# Fitting a nanobody to an SMI1/KNR4 family protein

How do you cover a surface where oily side chains sit right beside charged ones? Burying a leucine or an aromatic ring usually pays, but stripping water from a neighboring carboxylate costs energy unless a polar partner takes its place. That is the problem posed by our target, an SMI1/KNR4 family protein from an uncultured Oscillibacter species.

Here is the target: MDYLNWIQKMVTVRDEMRSLDSEKLYRYYPPNKGCSAEDIFQVENRLKITMDSQYAEFLKCADGWREFFASISLLGTRELISGPDMEMAKELLKIVHPLNPQLGFAEDELLPIAVDEVGACFFVITPPINGENGEVIWFAGQEVERYDSFDRFLSAILQYNIDDLEESFKGQESK

And here is the starting nanobody: DVQLQASGGGSVQAGGSLRLSCVASQNTLLFLEMGWYRQVPGSQRERVALIKGRKIVYAGSVEGRFTISRDNAKNSIYLQMNNLKPEDSAVYYCRALLPRHYWGQGTQVTVSS

The predicted pose of the binder on its target:
């Protein structure tokens, strides 16, 4: 996936949304500056994980993105190591994990990568296995949806932003 | 798949009241946002009232006259519309975000002077 092109499309959609959002229902943060390979290494070392390669390559383009869709923030290398978003996501995962025995992953195998402002939902990525990228799982009390890869998750997030712009701000049907 | 069913529209005279209902096929506590929008043909869809987490937001044109509420036991949200004006005439839609958009079919509100 071309992550810089994806970022540009996201920025374009969210800039237009900002111009139409007279009620200021959302906040519009820019993506964070991309991280280094050393930043990825530090996350892997501190968390004792192998980071998904798509997620890691994306973070080198944008190291997290606060509220990149509604109130949902994508976690970057700094948020992955510590902070209130990761703390909240881990607390939610402790609650949700035993309620979903069919997941096929231990709690500590699931890495939170996105969380909403008040903890209504959060997203995890599964570990890469046998050279395959992990899946992204959306939790809102239970599993709501699963994306076959981080790239598929990014494509969905862009589409959700496009749909929000077209349907909620312009009054047009999506697609 | 999430389904939303909106009802409660109708015709009233100016100064009257209506109560709109939206029933969801899923527990409404799971949604990031739920709310009401309205549209007059040929115009952009207008946000009327929104529940976002614990926060409620109203469009300035309806603040003090409209009240959004949630009944979790019935998987429903409501829009109590008081002191209706002719400019409130529109098709009203309920919406849920999870993170996809889900829209109910519209319900017509007509306010005559």
């Amino acid at each position: 996936m071309d992550y810089l092109n994806w970022i540009q499309k996201m920025v374009t959609v969210r800039d237009e949304m900002r111009s139409l959002d007279s009620e200021k229902l959302y906040r519009y943060y820019p993506p964070n500056k991309g991280c280094s390979a050393e930043d990825i290494f530090q996350v892997e070392n501190r968390l004792k994980i192998t980071m998904d390669s798509q997620y890691a390559e994306f973070l080198k383009c944008a190291d997290g993105w606060r509220e990149f869709f509604a109130s949902i923030s994508l976690l970057g290398t700094r948020e992955l190591i510590s902070g209130p978003d990761m703390e909240m996501a881990k607390e939610l995962l402790k609650i949700v994990h035993p309620l979903n025995p069919q997941l096929g992953f231990a709690e500590d195998e699931l890495l939170p990568i996105a969380v909403d402002e008040v903890g209504a939902c959060f997203f995890v990525i599964t570990p890469p296995i046998n050279g395959e990228n992990g899946e992204v799982i959306w939790f809102a009390g239970q599993e709501v949806e699963r994306y076959d890869s981080f790239d598929r998750f990014l494509s969905a997030i862009l589409q959700y932003n496009i749909d929000d712009l077209e349907e909620s701000f312009k009054g047009q049907e999506s697609k | 798949d999430v389904q939303l069913q909106a009802s409660g529209g109708g015709s009233v005279q100016a100064g009257g009241s209506l109560r709109l209902s939206c029933v969801a096929s899923q527990n409404t506590l799971l949604f990031l946002e739920m709310g009401w929008y309205r549209q007059v043909p040929g115009s952009q869809r207008e946000r009327v009232a929104l529940i976002k987490g614990r926060k409620i937001v109203y469009a300035g044109s309806v603040e003090g006259r409209f009240t959004i509420s949630r009944d979790n036991a019935k998987n429903s949200i409501y829009l109590q519309m008081n002191n209706l004006k002719p400019e409130d005439s529109a098709v009203y839609y309920c919406r849920a975000l999870l993170p996809r958009h889900y829209w109910g079919q519209g319900t017509q509100v007509t306010v005559s002077s």

All the structures are modeled, so read every effect on binding as a prediction. Numbering runs sequentially along each chain and follows no antibody scheme.

At the outset, the binder's CDR3 loop lies against target F69, W138, V144 and Y160. CDR1 reaches target Y26, I72, C121 and A140, while CDR2 meets L25 and S71. We compare each candidate with the baseline, the best design so far.

## 1. T28N + V57Y

With T28N + V57Y, the nanobody ranks higher, and this becomes our baseline. Binder Y57 rests on target L25 as valine does, though a ring offers a broader surface. Binder N28 grazes target A140, G141 and Q142, where threonine has no lasting contact, and neighboring L29 settles against Q142. Either substitution could outweigh the loss of binder R47's salt bridge to target D21.

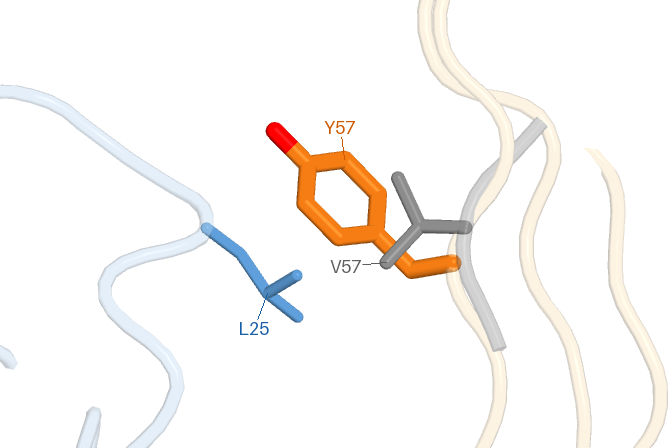
V57Y beside target L25, with the old side chain in gray, the new one in orange and the target in blue. Only one of the repeated predictions is pictured each time, with dashes for its possible hydrogen bonds; only those that persist from model to model count as bonds in the text.

## 2. L30E + F31W + R54T

The combination L30E + F31W + R54T is computed to be strongly unfavorable. The binder's new tryptophan reaches target L92, A120, A140 and G141, but E30 gives up leucine's contacts with those last three, and T54 loses a light touch on V118. Binder L32 also leaves target I72 and D116. The bigger ring may gain its contacts at the expense of the surrounding loop.

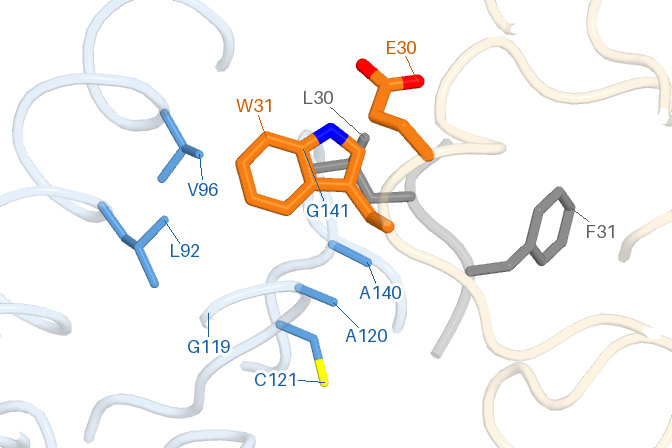
F31W and L30E near target L92, A120, A140 and G141, with the old binder laid onto the new pose.

## 3. K52R + Y57V

Next comes K52R + Y57V, which ranks lower. Binder R52 trades lysine's packing against target Y26 for a salt bridge to E117, contact with S71 and a hydrogen bond to the L25 backbone, but it also approaches positively charged R27. Back at valine, binder position 57 no longer covers target L25. Repulsion, lost packing or both may cancel the polar gains.

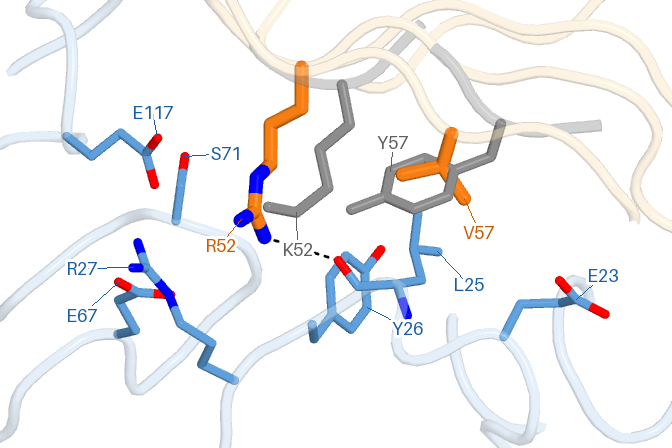
K52R and Y57V among target L25, Y26, R27, S71 and E117.

## 4. N27R + L50K + L97A

By the model, N27R + L50K + L97A is far less likely to bind. No reliable arrangement of the complex emerges, so we can reason only from the baseline. There, binder L97 lies against target F69, and binder L50 skims L25 and Y26. Shortening one leucine and charging the other could spoil both patches, and the role of N27R is unknown.

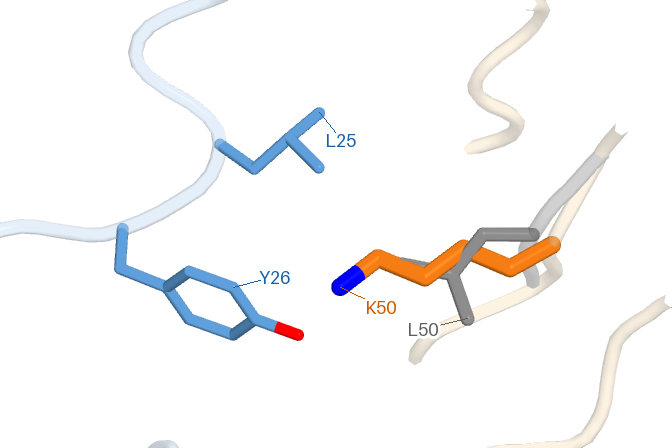
L50K near target L25 and Y26, with the variant laid onto the earlier design's pose.

## 5. K55Y + L97F

K55Y + L97F ranks about level with the baseline and is not carried forward. Binder position 55 makes no stable contact either way. Binder F97 keeps target F69 and adds D164, while binder H101 loses D163. There seems to be room for a ring at 97, without an evident net benefit.

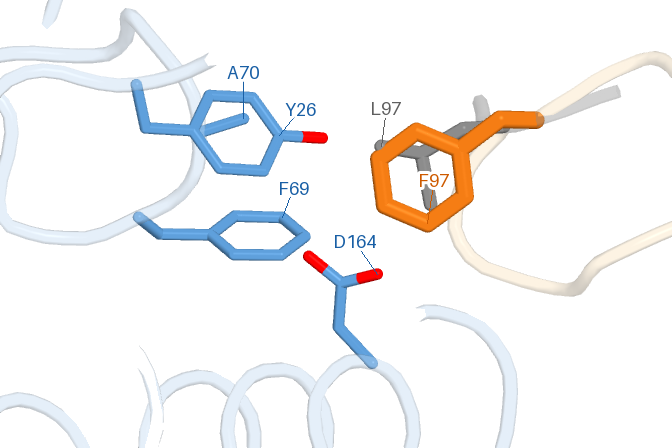
L97F alongside target Y26, F69, A70 and D164.

## 6. N28L + L29W + E33Y

Now take N28L + L29W + E33Y, which ranks far lower. The model cannot place this binder with confidence. In the baseline, binder E33 hydrogen-bonds to target Y26, and binder L29 leans on Q142. Two bulky aromatics might crowd CDR1 or disrupt that bond, but we cannot separate the three substitutions.

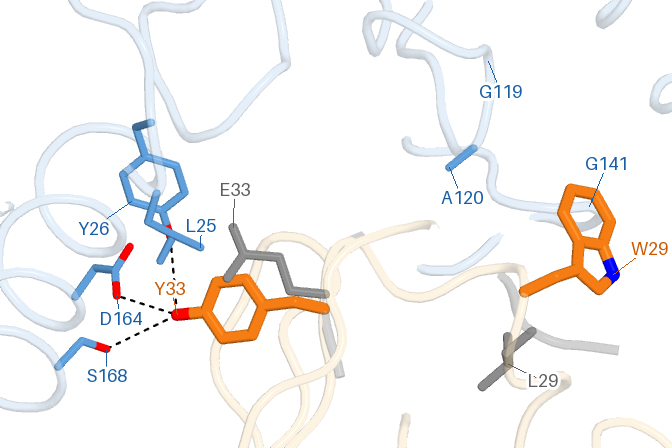
E33Y and L29W with target residues including L25, Y26, A120 and G141.

## 7. F31Y + R54Y + P99F

For F31Y + R54Y + P99F, the computed effect is highly unfavorable, and the docking is uncertain. The baseline's F31 and R54 only brush the target, whereas its P99 nestles against target W138, V144 and Y160. Phenylalanine may be too large for that spot, although the tyrosines could also contribute.

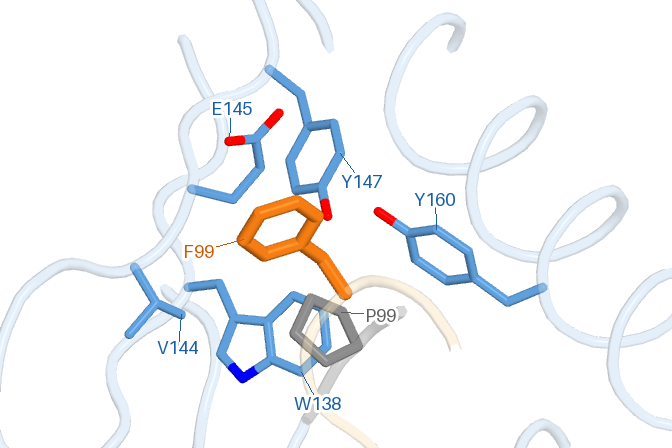
P99F with target W138, V144, E145 and Y160.

## 8. L32P + L97G

L32P + L97G makes the nanobody less likely to bind, by the model. Binder L32 spans target I72, D116 and C121, but proline reaches only A120. Glycine at binder 97 has no side chain to offer target F69. Lost nonpolar packing is a plausible cause, and both substitutions also alter backbone flexibility.

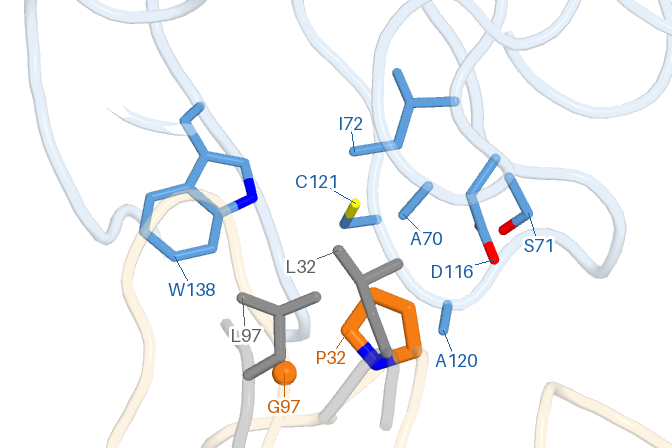
L32P and L97G near target I72, D116, A120 and C121.

## 9. L32M + L97I

At the same positions, L32M + L97I ranks far lower, with no trustworthy pose. Both replacements remain hydrophobic, but methionine is more flexible and isoleucine branches closer to the backbone, so shape may matter. The contacts do not explain why this pair fares worse than proline and glycine.

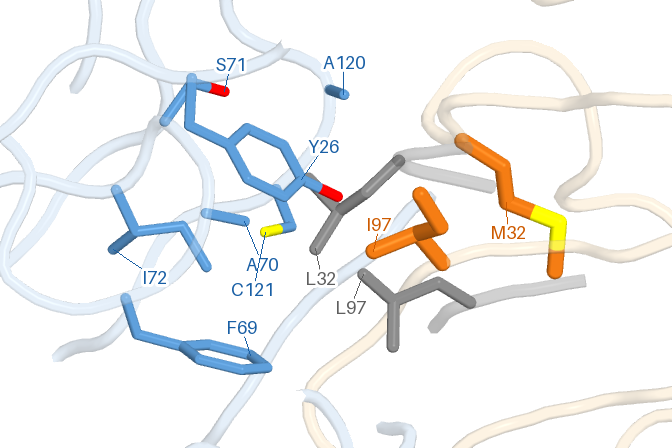
L32M and L97I beside target F69, I72, A120 and C121.

## 10. L32N + R95L

The pair L32N + R95L is computed to be unfavorable. Binder N32 stays near target I72, D116 and C121 but touches them only lightly. Binder L95 cannot make arginine's salt bridge to target D164 or its hydrogen bond to S168, though binder H101 takes over the latter. Looser packing at 32 may be responsible, but this pair does not isolate it.

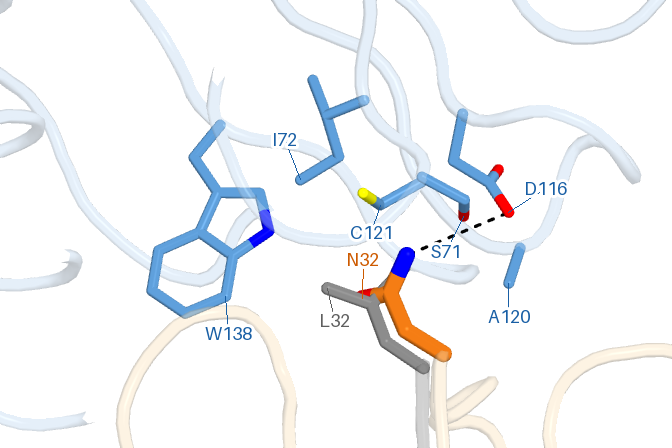
L32N among target S71, I72, D116, A120 and C121.

## 11. L30K + K52D

L30K + K52D is about as likely to bind as the baseline, by the model, and is set aside. Binder K30 retains contact with target A120 and forms a backbone-to-backbone hydrogen bond with A140. Binder D52 loses target Y26, while binder R54 pairs with E117 but nears R27's positive charge. Gains and losses appear to balance.

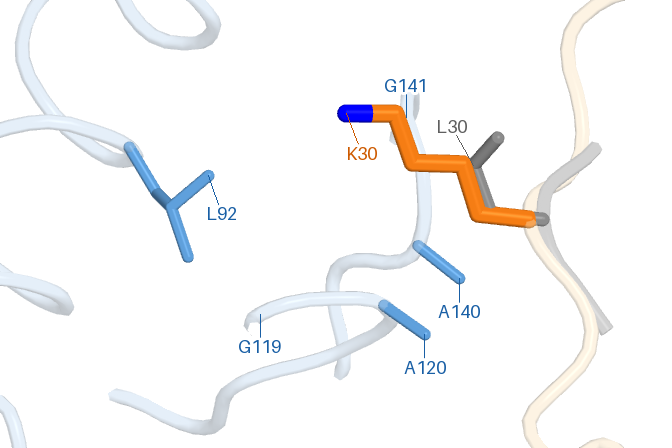
L30K near target L92, A120, A140 and G141.

## 12. R54L + P99V

R54L + P99V is computed to be favorable, and we carry both substitutions forward. Binder L54 sits against target V118, which arginine merely skims, a sensible match of nonpolar groups. Binder V99 keeps proline's contacts with target W138, V144 and Y160 and extends to E145. Either gain might offset two losses: binder L97 leaves target F69, and binder R100 drops its salt bridge to E145.

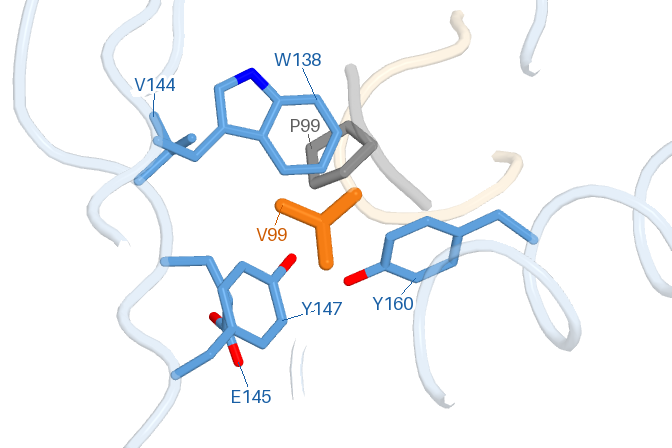
P99V beside target W138, V144, E145 and Y160.

## 13. F31I + V99A

Against this baseline, F31I + V99A ranks far lower, and its placement is unresolved. Alanine probably offers too little surface to target W138, V144 and Y160. Binder F31 has only a glancing contact with target A120, but its ring might help shape CDR1, so either substitution could matter.

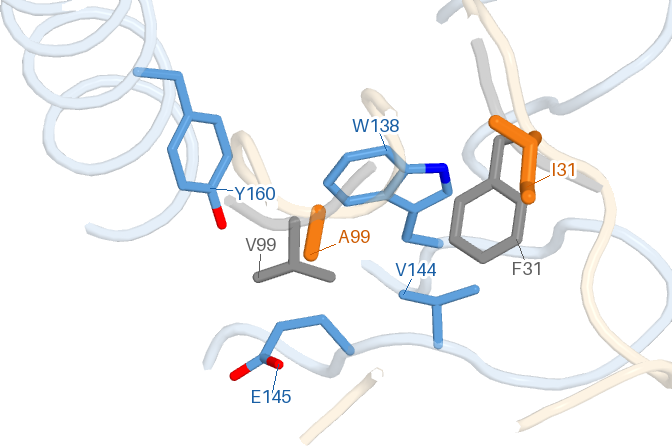
V99A and F31I, shown with target W138, V144, E145 and Y160.

## 14. Q26L + K55Q

With Q26L + K55Q, the design is much less likely to bind, by the model, and yields no dependable complex. In the baseline, binder Q26 hardly meets target Q142, and binder K55 sits near target R27, so removing its charge should ease repulsion. These contacts leave the result unexplained.

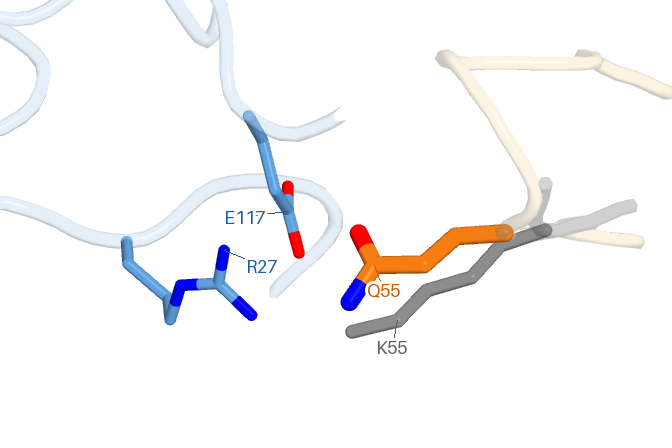
K55Q near target R27 and E117.

## 15. G53S + R95V + V99N

G53S + R95V + V99N ranks higher and becomes the baseline. Binder N99 still fits against target W138, V144 and Y160, and its amide hydrogen-bonds to E145, which valine's side chain cannot do. Binder S53 meets target V118 more fully than glycine does.

Binder V95 loses arginine's bond to target S168, but binder H101 supplies one, suggesting that the arginine is dispensable. Binder L97 also regains target F69, and binder Q26 bonds to Q142. The credit belongs to the set.

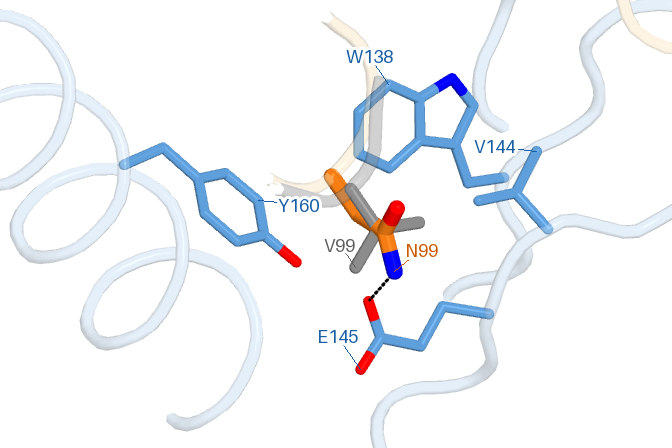
V99N among target W138, V144, E145 and Y160.

## 16. I56T + Y58V

The computed effect of I56T + Y58V is roughly neutral, so the baseline stands. Binder position 56 has no persistent target contact before or after, and Y58V removes only a faint one with target E23. Binder L98 slips off target A140, apparently at little cost.

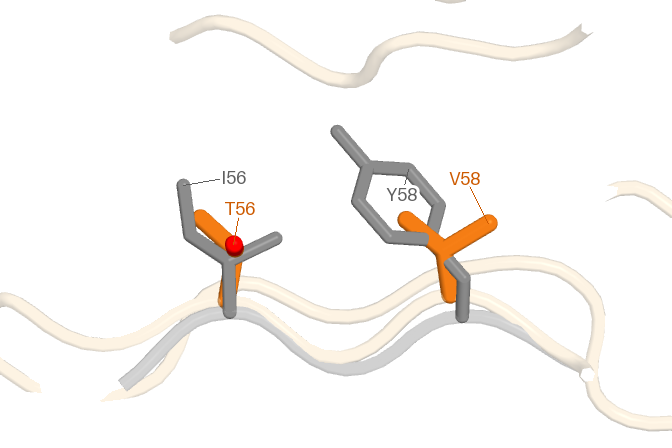
Y58V and I56T, with no target residue close enough to be drawn.

## 17. K52F + Y57E + N99Y

K52F + Y57E + N99Y ranks far lower. Binder F52 spreads over target L25, Y26, A70 and S71 but loses lysine's hydrogen bond to the L25 backbone. Binder E57 exchanges contact with target L25 for a negative charge near E23. Binder Y99 keeps its packing partners yet forfeits the bond to target E145, while its neighbors L97 and L98 lose target F69 and A140. Repulsion and a displaced CDR3 are both plausible causes.

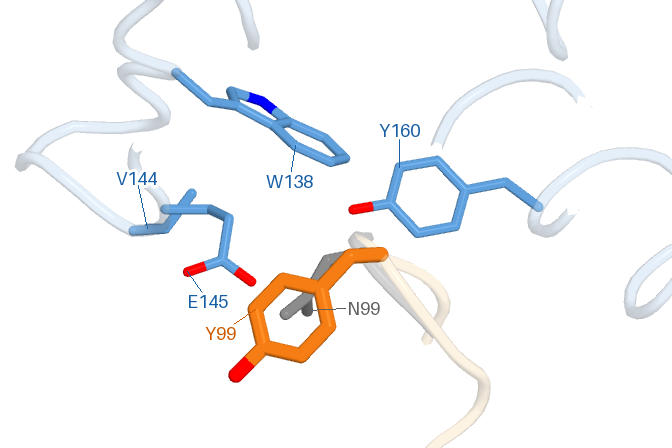
N99Y with target W138, V144, E145 and Y160.

## What this target wants

The best design is candidate 15, which carries T28N + G53S + R54L + V57Y + R95V + P99N relative to the start. It ranks far higher than the starting nanobody, and its interface is predicted with confidence.

Here is its sequence: DVQLQASGGGSVQAGGSLRLSCVASQNNLLFLEMGWYRQVPGSQRERVALIKSLKIYYAGSVEGRFTISRDNAKNSIYLQMNNLKPEDSAVYYCVALLNRHYWGQGTQVTVSS

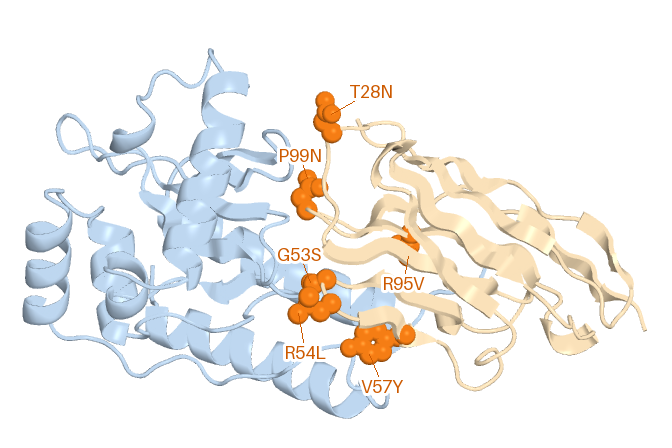
The whole final complex, with the target in pale blue, the binder in pale orange and side chains that differ from the start as orange spheres.

Because substitutions always come in groups here, each positional preference is an inference. In CDR3, the predictions favor a compact side chain at 99 against target W138, V144 and Y160, ideally one that also donates a hydrogen bond to E145. Candidates with alanine or an aromatic there rank far lower. Binder L98 shares that patch, and leucine at 97 covers target F69, with phenylalanine apparently tolerated. Binder H101 and W103 provide hydrogen bonds along target D164, E167 and S168.

In CDR1, the predictions favor leucine at 32 against target I72 and C121, and glutamate at 33 for Y26. Leucine at binder 30 covers target A120 and A140, though lysine seems acceptable. In CDR2, they favor tyrosine at 57 over target L25, and uncharged serine and leucine at 53 and 54 against target V118.

The predictions argue against placing like charges near target E23 or R27, trimming binder 97 to alanine or glycine, and replacing binder F31 or L32. Above all, they favor side chains sized to the nonpolar patches, with hydrogen-bond partners for the acidic residues alongside.